# A minibinder for a ParB/Sulfiredoxin domain-containing protein

The target is a ParB/Sulfiredoxin domain-containing protein from Candidatus Poseidoniales, possibly one domain of it: MGIDAYMMSNLPPINNSELFSNGDMEWSLINIDILLPHEETIPTRLQEMREKLVKQGFFHKPILIDKTTKTILDGHHKYRASIELNLNLIPVIEVEYLNNDNIKLELWPWSDFSNVTKQDVLLWAQSHRLYPPKTTRHTVDFLIPRIRIPLADLANSITI

The starting design is a 74-residue minibinder: VIKFDLSDLSLSGRDFVADFDKVYQALKSGESSFLSDLGIDVSKVENDDFGDDDKAYNKQMMKLYKAMKKKAKQ

Structure prediction before any mutation:
């Protein structure tokens, strides 16, 4: 482990709608079933991500989503791995994606696409269409907080 | 054993992503001789898998892409 478990044990009870702060940016736990992906994953990378999550036992970095549509902007491998691990909750940072200069959309240089807008990303997700893996690149001008959420707290909370 | 023809490596789309994945898996198994042909400094390819660190994974993809692009111009 070697991780500061004392800090984690003092976190408030997990709640779908509660906001948490581990620094300058707020994050929250959200029901994973309402999220919409826009990009495929790389199968071998997905397996690697899932195995690492299990080995570490903690979720260390929230994924980035659009607040309005719940479209995943960054973190598709963690999202898919979380589904495969049967997690009910996932830590997220919600942003106002459209008309927001704090998050930039670019295409990776190997992308077969030449003109993908933020609106295109949202429309593809809502149409249940996925871009090929590593097509879009989302960057933000703020720090993503480091978190330490036990996977057990993200699972079914079968603590009952 | 996977053999790479450096002149046939793809720089676009799903083909590059697949080629990078093959290179990445070979590196994890300890095969690194082809990296010098691409101009990649093997000492900077650490023994760590990237685990849940997408930033490091993406940086490695960019490094390979740049090396392949440079090699294709020779």
């Amino acid at each position: 482990m070697g991780i500061d478990a004392y800090m984690m044990s003092n976190l408030p009870p997990i709640n779908n709608s509660e906001l948490f702060s581990n620094g300058d940016m707020e994050w929250s736990l959200i029901n994973i079933d309402i999220l919409l992906p826009h990009e495929e994953t790389i199968p071998t990378r997905l397996q690697e991500m899932r195995e690492k999550l299990v080995k570490q036992g903690f979720f260390h970095k929230p994924i980035l989503i659009d607040k309005t549509t719940k479209t995943i902007l960054d973190g598709h491998h963690k999202y898919r791995a979380s589904i495969e691990l049967n997690l009910n909750l996932i830590p997220v940072i919600e942003v106002e994606y459209l008309n927001n200069d704090n998050i930039k959309l670019e295409l990776w240089p190997w992308s077969d696409f030449s003109n993908v807008t933020k609106q295109d990303v949202l429309l593809w997700a809502q149409s249940h269409r996925l871009y090929p893996p590593k097509t879009t690149r989302h960057t933000v001008d703020f720090l993503i907080p480091r978190i330490r959420i036990p996977l057990a707290d993200l699972a079914n909370s079968i603590t009952i | 054993v996977i053999k790479f023809d450096l002149s046939d490596l793809s720089l676009s789309g799903r083909d590059f992503v697949a080629d990078f994945d093959k290179v990445y898996q070979a590196l994890k198994s300890g095969e690194s001789s082809f990296l010098s042909d691409l101009g990649i400094d093997v000492s900077k390819v650490e023994n760590d898998d990237f685990g849940d660190d997408d930033k490091a994974y993406n940086k490695q993809m960019m490094k390979l892409y740049k090396a392949m692009k440079k090699k294709a111009k020779q």

All structures and binding effects here are computed, and none has been measured.

## The site

Target residues are labelled as such throughout, and all others are the binder's. The site includes a target loop carrying W108, P109 and W110, a target helix carrying T44, R45, E48 and K52, and target I42 and K134. The binder meets it with helices 1 and 4 and the loop leading into each. Every trial is built on, and compared with, the best design so far, called the baseline.

## Helix 1 and its neighbours

Trial 1 combines L11I, Y24D and Q25F, and scores below the baseline. Y24 packs against target E48 and hydrogen-bonds to it, whereas D24 puts a second negative charge there, a likely cost. I11 grazes target W110 as L11 does, and F25 finds no lasting partner. New polar contacts from D52 and D53 do not make up the difference.

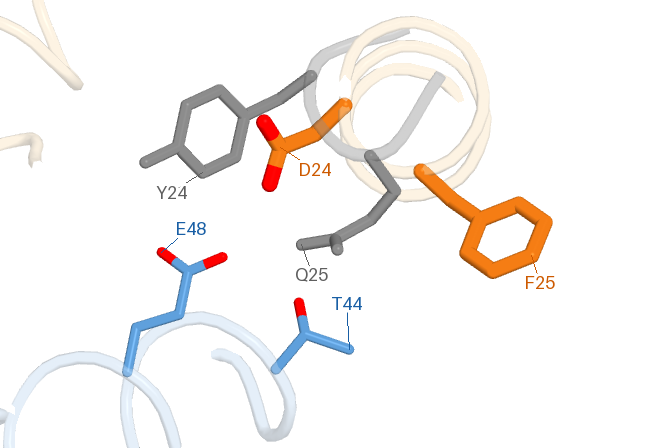
Y24D and Q25F near target T44 and E48, with old side chains gray, new ones orange and target residues blue. Throughout, dashed lines are the polar contacts of just the one model drawn; the text follows the consensus of the predictions, so the two can differ.

In trial 2, Y24L with D49N is predicted to be harmless but no gain, so the baseline stays. L24 gives up the tyrosine's contacts with target E48, while the loop's N49 packs against that glutamate without the aspartate's repulsion. The effects may cancel, or both may be small.

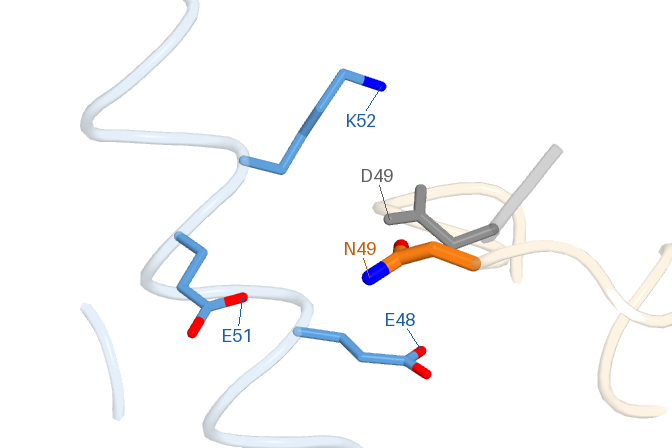
D49N near target E48, E51 and K52.

Trial 3, with G13A, F16D and M61Q, scores far below the baseline. All three original residues meet target W110: G13 through a backbone hydrogen bond, F16 and M61 through packing. The variant cannot be placed reliably, perhaps because polar side chains cover an indole ring poorly.

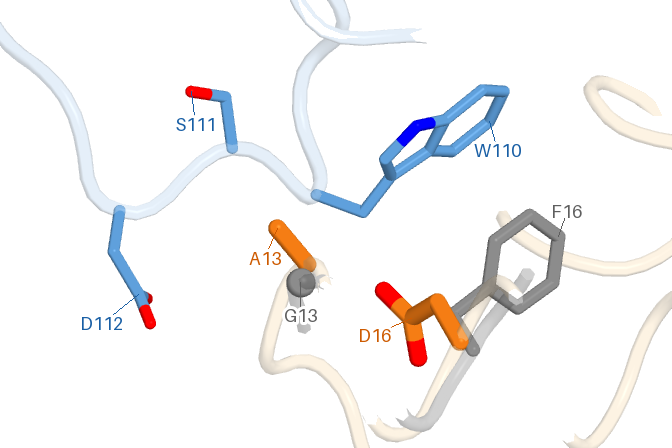
G13A and F16D near target W110, S111 and D112.

F16Q, D52H and D54I, in trial 4, are predicted to be very harmful together. They replace a ring against target W110, a loop residue against target M49 and K52, and an aspartate paired with target R45. With no dependable model of the complex, the lost ring and salt bridge are only suspects.

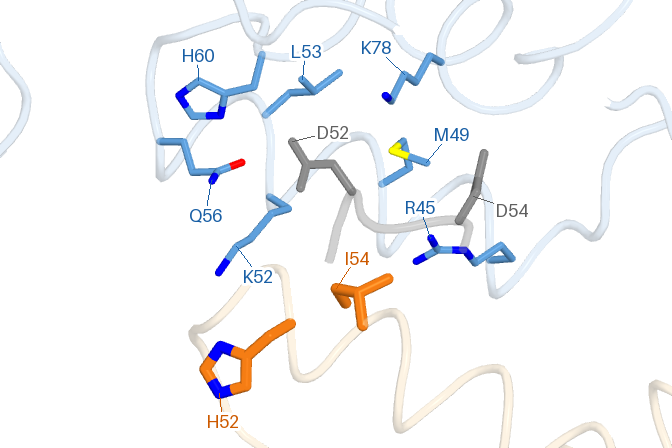
D52H and D54I, overlaid on the earlier pose, near target R45, M49, K52 and H60.

Trial 5 makes R14Y, F50V and M61F, and scores below the baseline. Y14 still lies against target P132 but cannot form the arginine's salt bridge with target E40, which may explain the drop. V50 loses a faint contact with target R45. F61 keeps the methionine's partners, target W110 and K134, and adds target I42.

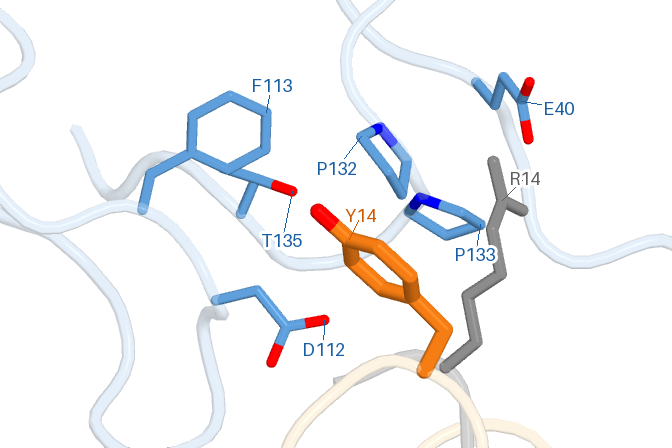
R14Y near target E40, P132 and P133.

Trial 6 joins R14Y to Y57W and M61E, a set predicted to be severely harmful. Besides removing the bridge to target E40, it enlarges the ring that fits against target I42, R45 and K134 and puts a charge beside target W110. No convincing pose emerges, and the helix 4 mutations plausibly add to the damage.

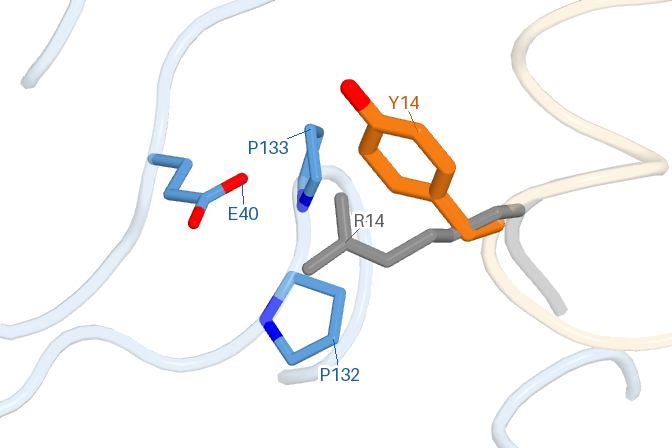
R14Y alongside target E40, P132 and P133.

## Helix 4 and the stretch before it

Trial 7, D53S with M62E, scores above the baseline and replaces it. M62 packs on target W108, P109 and W110. E62 keeps both tryptophan contacts and adds a salt bridge to target R137, so a long acidic side chain seems to suit this spot. S53 trades a slight touch on target R45 for a hydrogen bond to target D74, and either mutation could account for the gain. Elsewhere, D52 pairs with target K61, Y65 bonds to the backbone of target P109, and Y24 lets go of target E48.

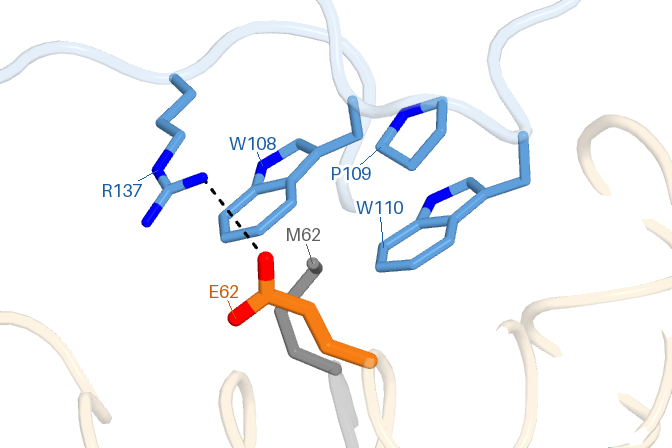
M62E near target W108, P109, W110 and R137.

In trial 8, K28E, E46L and S53R are predicted to be harmful. K28 forms a salt bridge with target E48, but E28 faces like charges in target E48 and E51. L46 drops a backbone hydrogen bond to target K52, while R53 pairs with target D74. The binder shifts, and G13 and R14 lose their bonds to target W110 and E40. The charge reversal is a plausible cause.

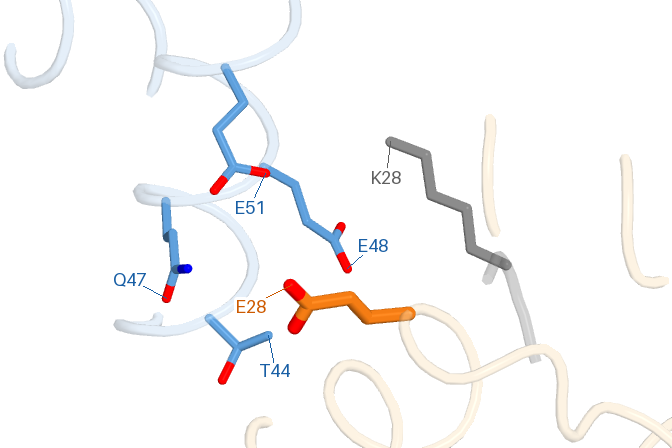
K28E near target T44, E48 and E51, with the old binder overlaid on the new pose.

N47D and D48F make up trial 9, which scores below the baseline. N47 brushes target K52 and D48 makes a backbone hydrogen bond to it, but neither replacement holds a contact. D52 and S53 also lose their bonds to target K61 and D74, suggesting a disturbed loop.

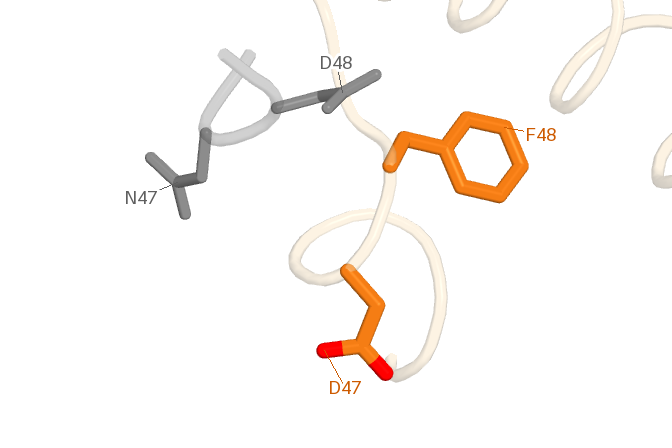
D48F and N47D, with the old binder overlaid on the new pose and no target residue close enough to draw.

Trial 10 brings L27A, G51P and D52Q, which are predicted to be helpful and enter the baseline. Position 27 has no steady target contact either way, and position 51 only light ones. Q52 exchanges the salt bridge with target K61 for glancing contacts around target F59 and H60, and F50 comes to rest on target R146. These contacts do not clearly explain the gain, though proline may stiffen the loop usefully.

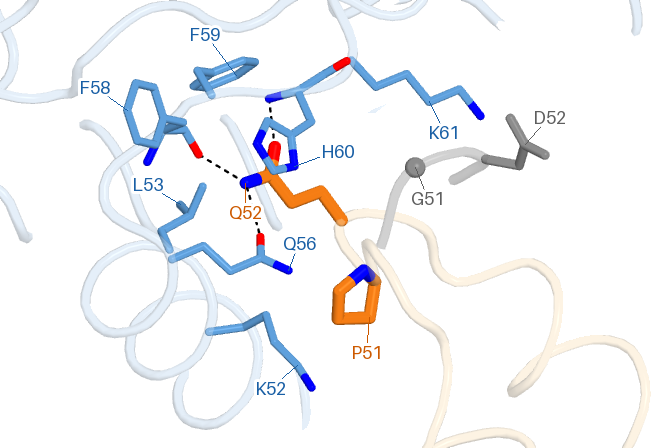
D52Q and G51P near target K52, Q56, H60 and K61, with the old binder overlaid on the new pose.

## Around target R45 and W110

Trial 11, with Q25Y, D54Y and M61F, scores far below the baseline and yields no trustworthy pose. In the baseline, Q25 now hydrogen-bonds to target T44 and E48, while D54 bridges target R45 and K134 and bonds to target H77. Tyrosine cannot supply that charge. F61 still packs on target W110 and K134 in trial 5, so the two tyrosines seem likelier causes.

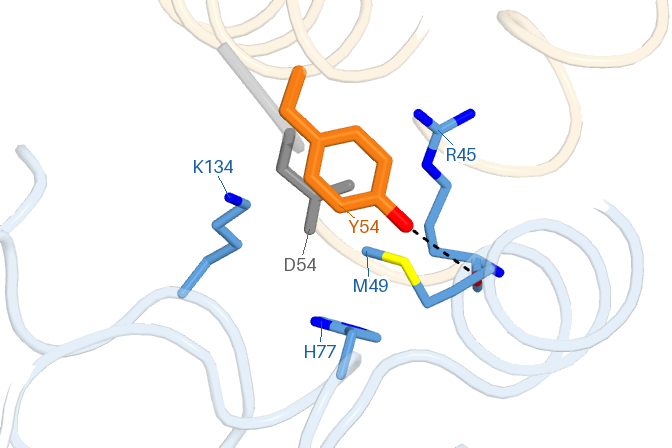
D54Y near target R45, M49, H77 and K134.

The combination of L11I, K28P and D54Q in trial 12 is predicted to be very harmful. L11 has little contact to lose, but K28 and D54 hold salt bridges to target E48, R45 and K134 that their replacements cannot make. Proline may also distort helix 1. The binder's placement becomes uncertain.

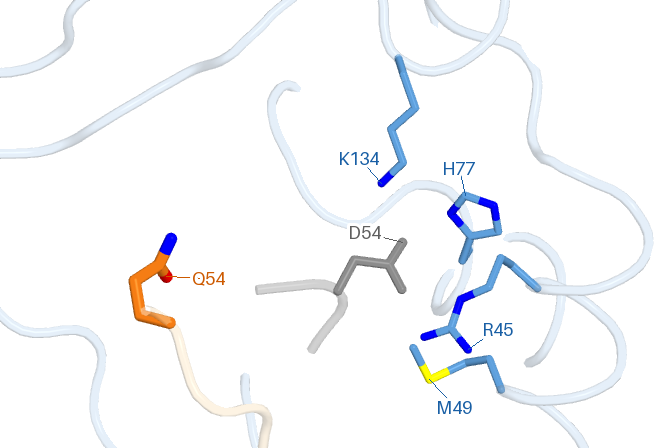
D54Q, overlaid on the earlier pose, near target R45, M49, H77 and K134.

Trial 13 tries L11G, F16Y and D54N, and scores far below the baseline, without a reliable pose. G11 loosens the loop by target W110, and Y16 adds a hydroxyl to the ring packed there. N54 keeps the aspartate's shape but not its charge, which fits a need for an acid between target R45 and K134 without proving it.

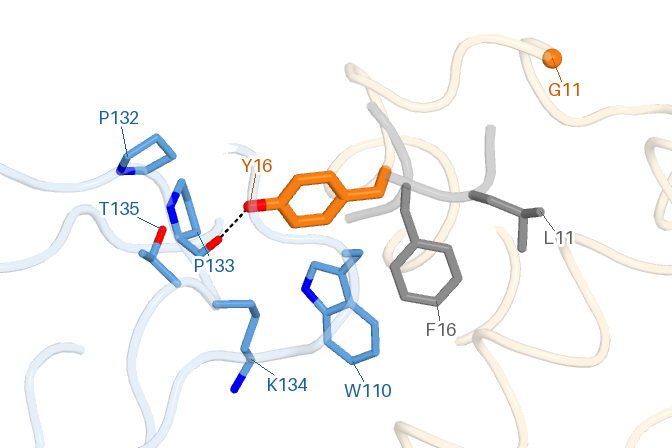
F16Y and L11G near target W110, P132, P133 and K134.

In trial 14, S12N, F16W and Y24G are predicted to be strongly harmful. S12 and Y24 only skim the target in this baseline, whereas F16 packs on target W110. A larger ring may not fit there, and glycine may weaken helix 1, but the modelled complex is too uncertain to tell.

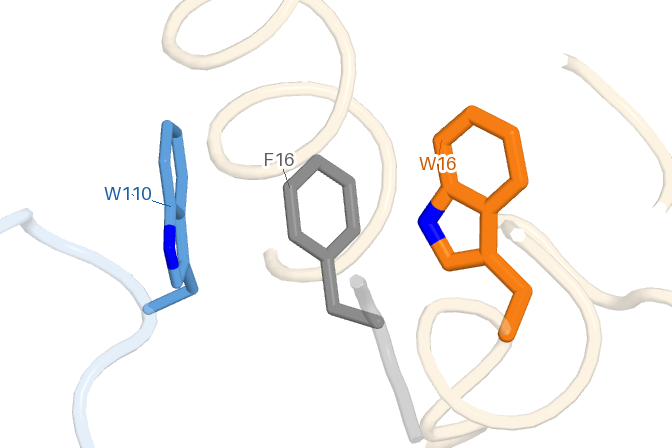
F16W, overlaid on the earlier pose, beside target W110.

Trial 15 puts D54Q, Y57K and Y65D into helix 4 and scores far below the baseline. Along with the acid at 54, it removes one ring from target I42, R45 and K134 and another from target P109 and W110. K57 would also bring positive charge to a basic patch. No credible binding mode remains.

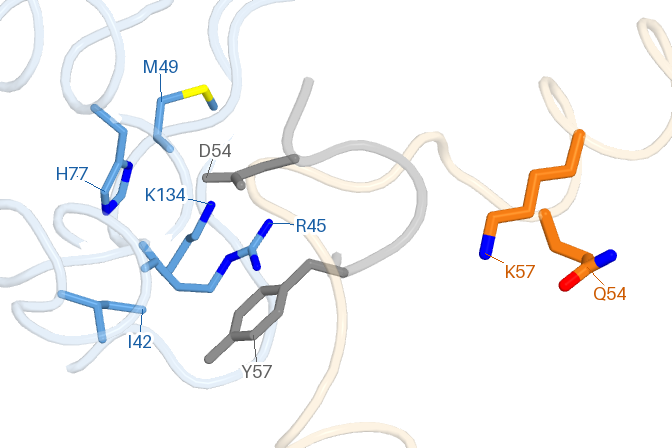
Y57K and D54Q, overlaid on the earlier pose, near target I42, R45 and K134.

G13V, E46D and Y57D, in trial 16, are predicted to do great harm. Valine may crowd the close backbone approach of G13 to target W110 and D112, and aspartate cannot cover target I42 as Y57 does. Position 46, near target E48 in the baseline, stays acidic. Again the binder has no well-defined position.

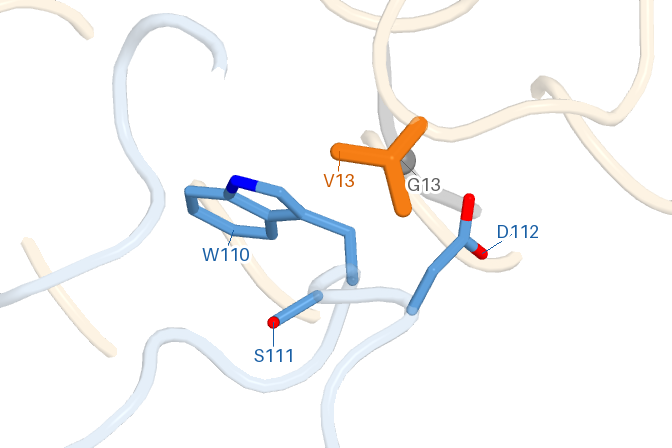
G13V near target W110, S111 and D112.

## The binder's loops

Trial 17 combines D48S, F50D and M68L, and scores above the baseline, so all three are kept. F50 packs on target H60 and R146, whereas D50 hydrogen-bonds to target H60 and forms a salt bridge with target K61. P51 also gains a backbone hydrogen bond to target K52, while Y57 leaves target K134. Positions 48 and 68 make no steady target contact before or after, so D50 is the likeliest contributor, though it is not tested alone.

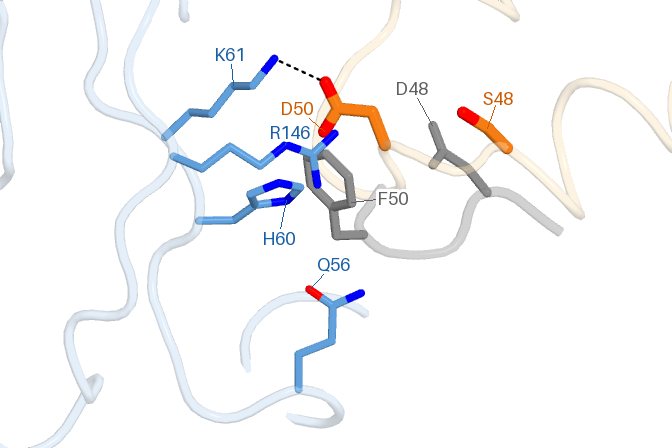
F50D and D48S near target Q56, H60, K61 and R146.

In trial 18, G13S, F16L and V45E are predicted to be very harmful. S13 keeps the backbone bond to target W110 but loses the one to target D112, and L16 still packs on the tryptophan. E45 turns a faint contact into salt bridges with target R45 and K52. Elsewhere, Q25 loses its bond to target T44, and K28 nears the like charge of target R45. These changes do not readily explain so large a drop.

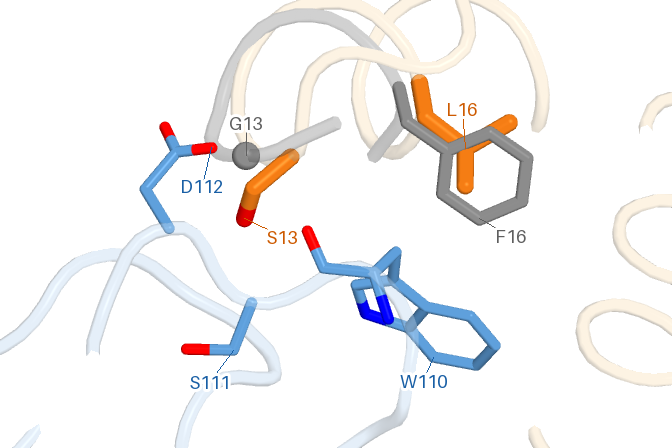
G13S and F16L near target W110, S111 and D112.

## The resulting design

The best design comes from trial 17. It carries L27A, D48S, F50D, G51P, D52Q, D53S, M62E and M68L, and scores far above the start, with a confidently predicted interface.

Its sequence is: VIKFDLSDLSLSGRDFVADFDKVYQAAKSGESSFLSDLGIDVSKVENSDDPQSDKAYNKQMEKLYKALKKKAKQ

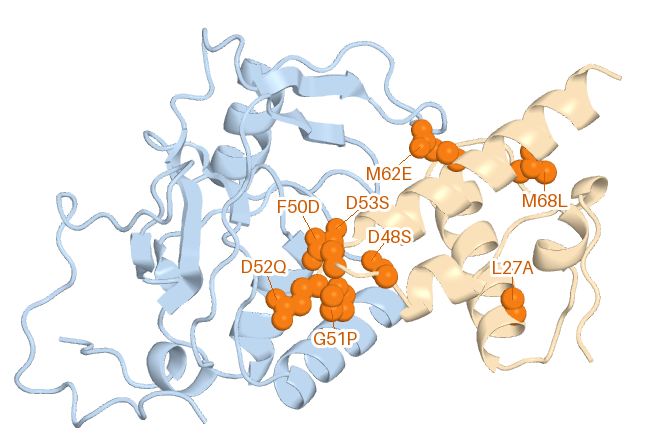
The whole final complex, with the target pale blue, the binder pale orange and side chains that differ from the start as orange spheres.

## What the target wants

The predictions favor enclosing target W110 with G13, F16, M61 and Y65, and covering target I42 with V17 and Y57. Every variant that changes G13, F16, D54 or Y57 scores far below its baseline, even with conservative substitutions, although each also carries other mutations.

Around this core, they favor matched charges: R14 for target E40, K28 for target E48, D50 for target K61, D54 for target R45 and K134, and E62 for target R137. Neutral polar side chains complete the modelled interface, with Q25 bonding to target T44 and E48, N58 to target K134, and Q52, beside P51, to target Q56 and the backbone of target F58 and H60.

The predictions argue against acids at 24 or 28 facing target E48, loss of charge at 14 or 54, and polar replacements for F16 or M61. An extra salt bridge is no guarantee of improvement, especially when the backbone bonds of G13 are lost.